The surface this nanobody covers is a largely helical patch on an HTH domain-containing protein from Bacteroidota, where leucines and a phenylalanine offer a hydrophobic footing beside positively charged lysines. Every structure and binding effect described here is predicted by computation, and none is measured in a laboratory.

The target sequence is: MMENQDNNPNKRHRQGNNKSTQLKTIFIYLQNHIATATMVFEATGISQKCITRYKRDLEKLGLLAEVKRQRCKITNHWAWYITTNPKHFPKSNQLKLF

The starting nanobody, numbered sequentially along its chain, is: EVQLVESGGGLVQAGGSLRLFCAASGFTISDYVMAWLRQAPGKRREWVATITSDGITFYADSVKDRFTISRDNAKNTVSLQMNSLKPEDTAIYFCARGPYTSDGRIPDDKPYWGQGTQVTVSS

Predicted starting complex, target first:
Amino acid sequence: MMENQDNNPNKRHRQGNNKSTQLKTIFIYLQNHIATATMVFEATGISQKCITRYKRDLEKLGLLAEVKRQRCKITNHWAWYITTNPKHFPKSNQLKLF
Amino acid sequence: EVQLVESGGGLVQAGGSLRLFCAASGFTISDYVMAWLRQAPGKRREWVATITSDGITFYADSVKDRFTISRDNAKNTVSLQMNSLKPEDTAIYFCARGPYTSDGRIPDDKPYWGQGTQVTVSS
């Protein structure tokens, strides 16, 4: 007989591990790709709501930049293509890092 | 008022290890993203590693799996463990307070990063 009040053990660890893992997954994918948020969703399975939040977080950290605005290959709507690879950052963002 | 003081640099042979330390004063690092940058002679300043206020870490591809950034909020310090050092790691290493991106340049003469500590890796 035992009872964990409020308890799903997975619940207690889920957001910390999930956020860290998802942030790193998005970061690593975009090291090798210039992609829209929809393309990142298709590649990683991370929801677009989460990608929008993580994009903002990585931008504030200086680890992500918007590169170009083009039609998304998946949706055919205009969208920003983004990257975390500093070699592809716009000049203004590169000066902040390099 | 705000100061970042790097230490732990030196001369080491290729394949060796060093641990760098950054002591912060005039502010509390717990509220900030912290980073390590480096600048080799004749080269632009390069991002090395970042640690968020809640402990999430990011690394430049050139140092991934060899370097580890960590923070000690109680001591107001940041460290960088550097393993499997290569001659191309030779640089002055700077501790930096984030955010260092969206509001323009990090000025070379501003104390948002310290004076740096020299790391020299001989072959």

At the outset, CDR2 supplies most of the interface. The binder's F58 lies against target L23, F27, L58, L61 and L63, its I56 rests on target K19 and S20, and its T57 hydrogen-bonds to target K24. Binder V33 and T52 meet target L61, while framework W47 covers target F27 and L63. Each round makes substitutions in the working design, the best nanobody so far, and is judged against it.

Round 1 pairs D54G in CDR2 with T101S in CDR3, and predicted binding is far weaker. Beforehand, D54 only grazes target K19 and T101 has no lasting contact; afterward, the binder cannot be placed reliably. Glycine may loosen CDR2, but the two effects cannot be separated, and both substitutions are dropped.

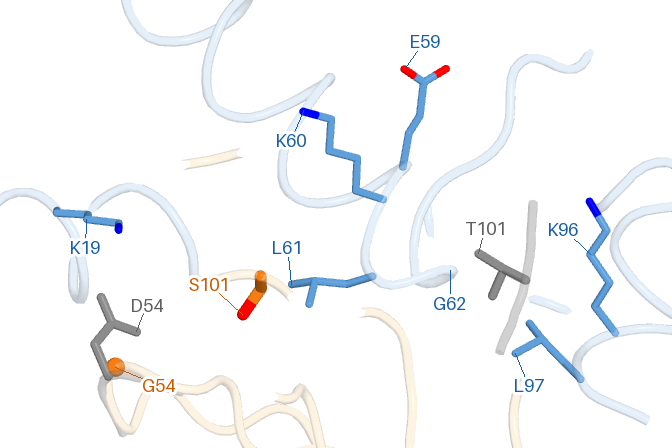
D54G/T101S is laid onto the earlier pose, with old side chains gray, new ones orange and target residues, including K19, K60 and L61, blue. In every panel, a dashed line is a polar contact in that particular model; the discussion ignores those that don't recur across predictions.

In round 2, I56V in CDR2 comes out behind in the prediction. Valine is one carbon smaller than the isoleucine that rests on target K19 and S20, and the variant finds no dependable pose. The extra reach seems to matter, and I56 stays.

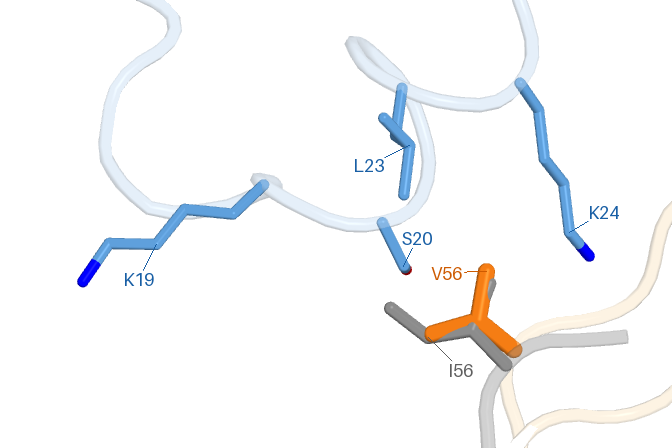
I56V is shown beside target K19, S20, L23 and K24.

With T50D/D103Y in round 3, the modelled interaction gets much weaker. T50 in CDR2 brushes target L63, D103 in CDR3 has no regular partner, and the variant's placement becomes uncertain. A carboxylate beside leucine could be costly to strip of water, though the tyrosine may share the blame. Neither is kept.

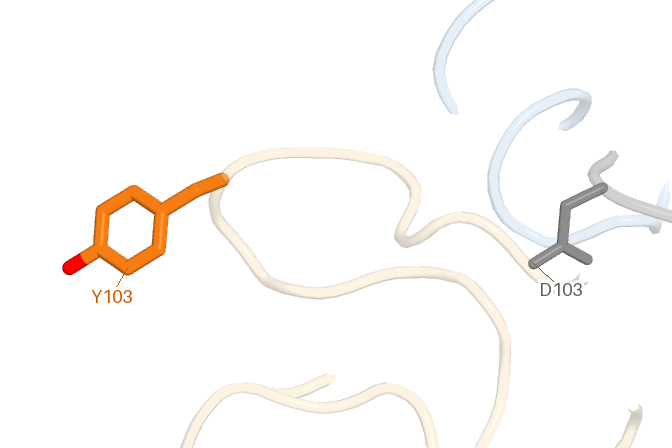
D103Y is overlaid on the earlier pose, with no target residue near enough to draw.

Round 4 brings S102Q/I106D, both in CDR3, and the pair is expected to enhance affinity. Neither position holds a steady contact with the target before or after, so the contacts do not explain the gain. This more polar variant becomes the working design.

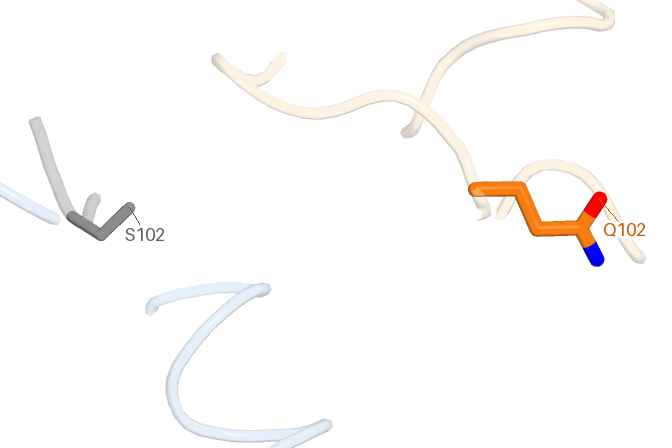
S102Q appears with the old binder laid onto the new pose and no target residue within drawing range.

I56N, in round 5, is far inferior by the score. In the working design this CDR2 isoleucine leans on target S20 and L23, whereas with asparagine no convincing pose emerges. Taken with the valine result, this suggests a need for ample nonpolar surface here. Isoleucine is retained.

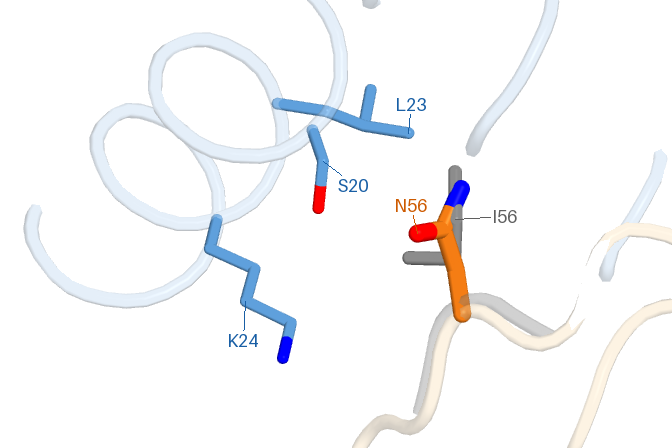
I56N is superimposed on the earlier pose near target S20, L23 and K24.

Round 6 tries G98N in CDR3, and predicted binding is essentially unchanged. Where glycine skims target F98, asparagine hydrogen-bonds to the backbone of target L61. Target F98 also exchanges contact with binder A35 for binder W47. The new bond brings no evident net benefit, and the working design keeps glycine.

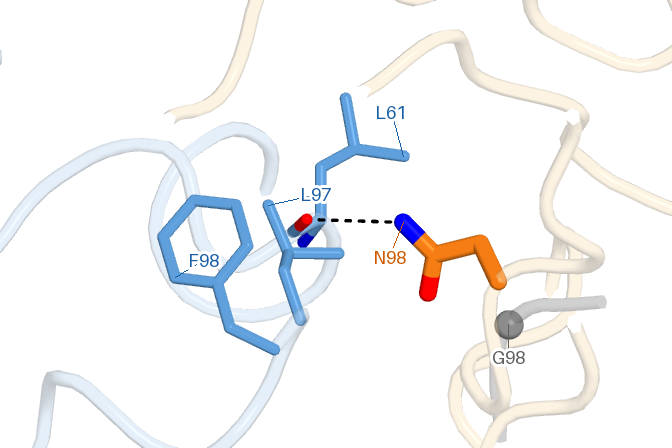
G98N is shown with target L61, L97 and F98.

In round 7, V33A in CDR1 comes out ahead in the prediction. The smaller side chain all but lets go of target L61, as binder F58 also loses that leucine. Meanwhile binder D54 gains a salt bridge to target K19, and binder I56 reaches target K24. Less bulk may let CDR2 settle toward the lysines. A33 is carried forward.

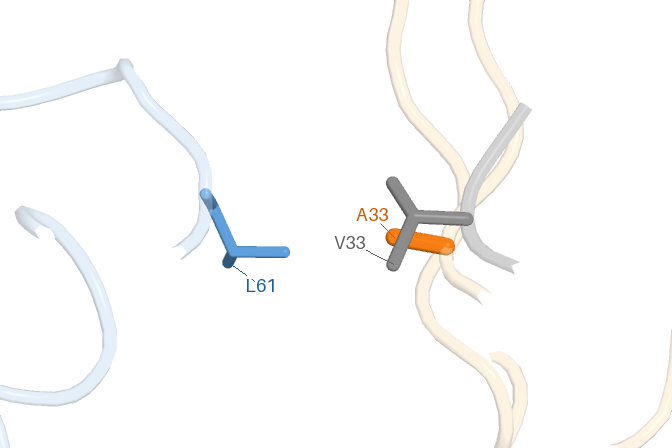
V33A is shown next to target L61.

T101D, the CDR3 substitution of round 8, leaves the score about level. Neither threonine nor aspartate engages the target consistently, so the added charge appears to find no partner. It is not adopted.

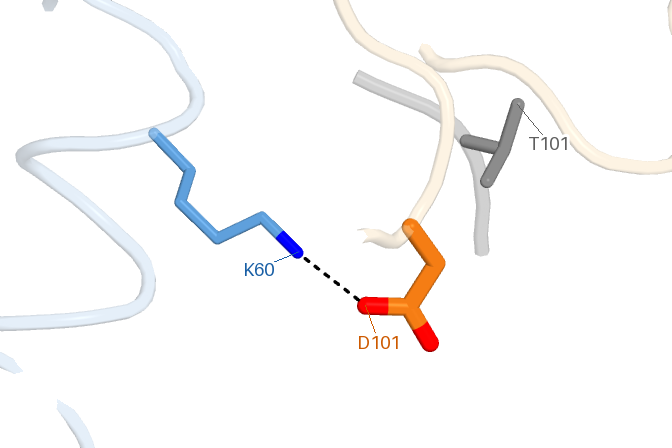
T101D is shown with target K60.

Round 9 combines F58Y in CDR2 with P111Y in CDR3, a pair expected to reduce affinity sharply. F58 sits among target L23, K24, F27, L58 and L63, and P111 lies on target L97 and F98; the variant has no trustworthy pose. A hydroxyl in a hydrophobic site or a large ring in place of proline could each be responsible. Both are discarded.

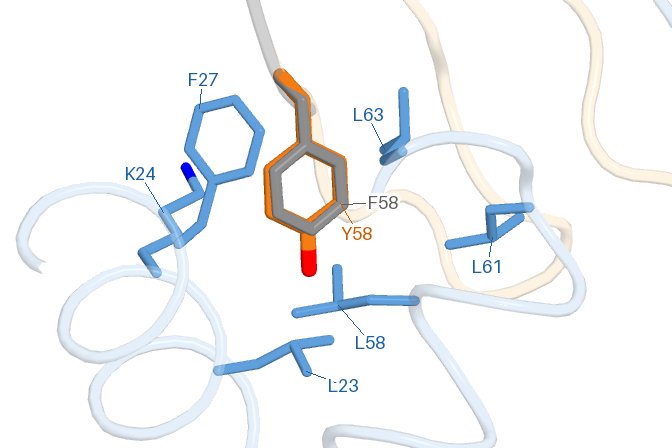
F58Y is laid onto the earlier pose among target L23, K24, F27, L58, L61 and L63.

For T57D/G98N in round 10, the modelled interaction gets stronger. In CDR2, threonine's hydrogen bond to target K24 gives way to a backbone hydrogen bond and a salt bridge with that lysine. In CDR3, asparagine bonds to the backbone of target K60 and L61, where glycine had no stable contact. Binder L37 loses touch with target F98. Since G98N alone made little difference, the new charge pair is a plausible contributor, but that comparison predates V33A, and the substitutions may cooperate. Both enter the working design.

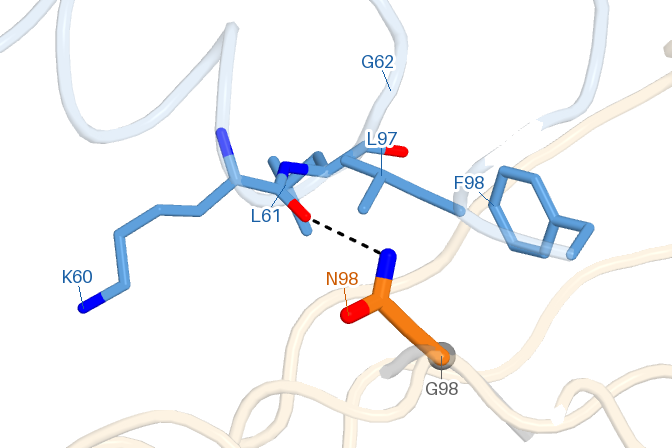
G98N is shown with target K60, L61, G62, L97 and F98.

Round 11 makes T52G/P111I, and predicted binding is weaker. Glycine gives up the CDR2 threonine's contact with target L61, while position 111 in CDR3 moves from target F98 to L97. Binder F58 picks up target L61, but binder N98 loses its bond to target K60. Either change in packing might account for the decline, and the pair is set aside.

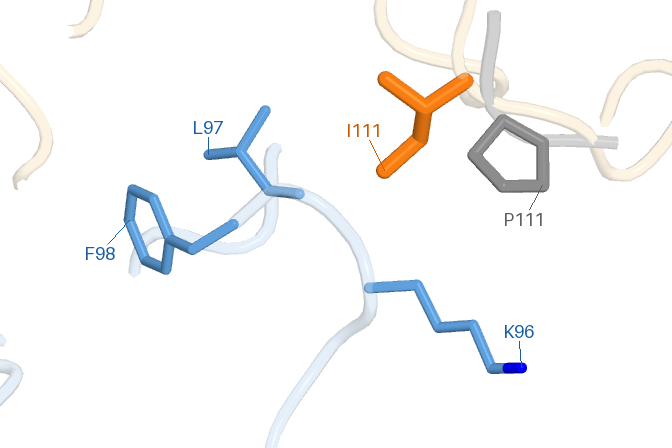
P111I is shown near target K96, L97 and F98.

F58W, alone in round 12, comes out far behind in the prediction. Tryptophan touches the same target residues as phenylalanine, yet the binder shifts: its D54 loses the salt bridge to target K19, its I56 leaves target S20 and L23, and its Y100 meets target L61 and G62. The larger ring probably pushes neighboring CDR2 residues off their helix. F58 remains.

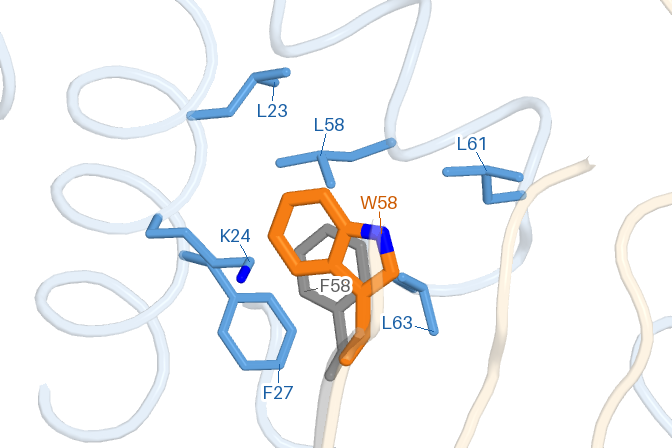
F58W is shown among target L23, K24, F27, L58, L61 and L63.

The CDR2 pair T50A/Y59R of round 13 is greatly inferior by the score. Position 50 goes from brushing target L61 and L63 to brushing only L63, position 59 stays at the fringe of target F27, and binder L37 regains target F98. Such modest changes do not account for so large a loss. The working design stands.

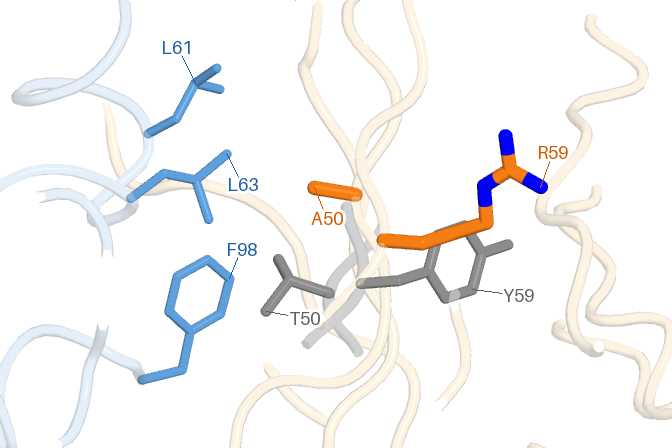
T50A/Y59R is shown with target L61, L63 and F98.

In round 14, D54E/F58W in CDR2 makes the modelled interaction much weaker. Glutamate keeps the charge but not the salt bridge to target K19. Tryptophan again preserves the ring's partners while binder I56 loses target S20 and L23. F58W alone already broke that bridge, so glutamate's share is unclear. Neither is retained.

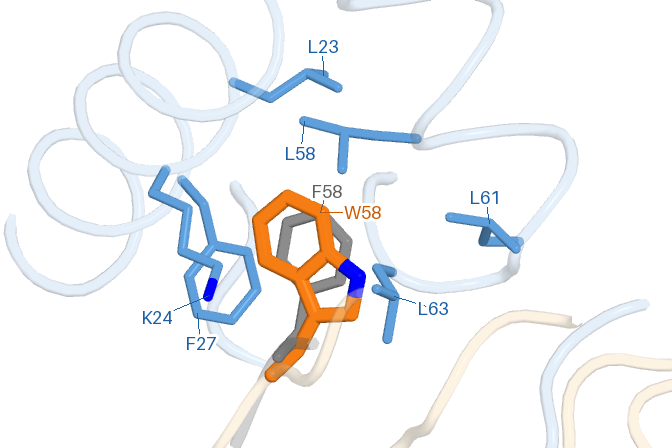
F58W is drawn with target L23, K24, F27, L58, L61 and L63.

Round 15 introduces D57I in CDR2, which is expected to reduce affinity. The aspartate's salt bridge and backbone hydrogen bond to target K24 dwindle to a glancing touch, and binder N98 loses its bond to target K60. The result supports a role for polar pairing with K24, and D57 stays.

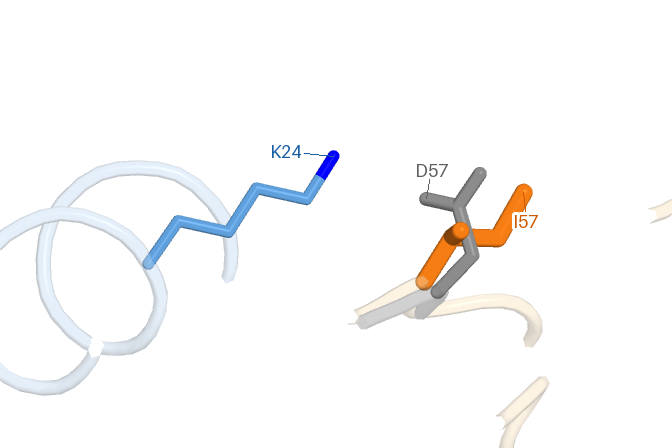
D57I is shown beside target K24.

With D54E/D57G in round 16, the variant comes out behind in the prediction. Both CDR2 salt bridges disappear: E54 has no persistent partner, and G57 scarcely reaches target K24. The pose moves, bringing binder T50 onto target L63 and binder Y100 onto target L61, while binder N98 loses target K60 and binder W113 loses target F98. The new packing apparently cannot repay these losses, and the pair is rejected.

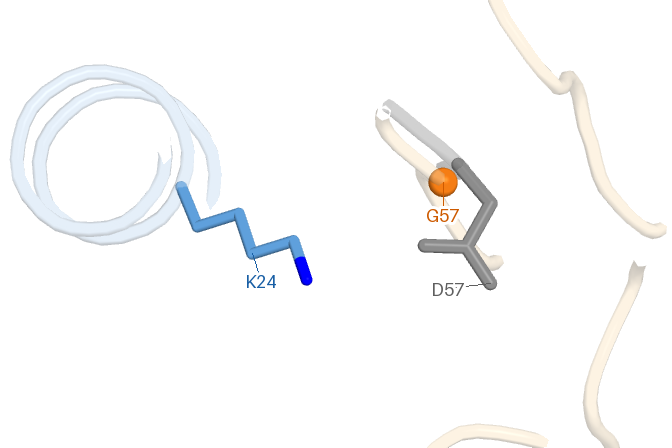
D57G is shown beside target K24.

The best design overall is that of round 10, which carries V33A/T57D/G98N/S102Q/I106D. Its predicted binding is far stronger than the starting nanobody's, and its interface is modelled with confidence.

Its sequence is: EVQLVESGGGLVQAGGSLRLFCAASGFTISDYAMAWLRQAPGKRREWVATITSDGIDFYADSVKDRFTISRDNAKNTVSLQMNSLKPEDTAIYFCARNPYTQDGRDPDDKPYWGQGTQVTVSS

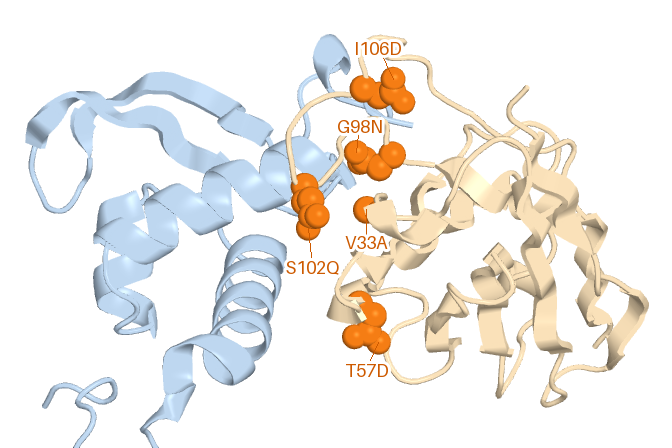
The whole final complex shows the target in pale blue and the binder in pale orange, with side chains that differ from the start as orange spheres.

Against this target, the predictions favor a closely fitted hydrophobic center in CDR2: phenylalanine at binder position 58 against target L23, F27, L58 and L63, and isoleucine at 56 along the helix from target K19 to K24, supported by binder W47 and T52. Beside it, they favor aspartates at 54 and 57 to pair with target K19 and K24, and a small alanine at 33. In the preferred model, binder N98 bonds to the backbone of target K60 and L61, binder P99 and Y100 cover target L97, and binder A35, A96, P111 and W113 surround target F98.

The clearest things to avoid are tryptophan at 58, a smaller or polar residue at 56, and loss of the acid at 57. Tyrosine at 58 and replacements of binder T50, T52, D54, Y59 or P111 also fare poorly in the predictions, though only as members of pairs, so their individual costs remain uncertain.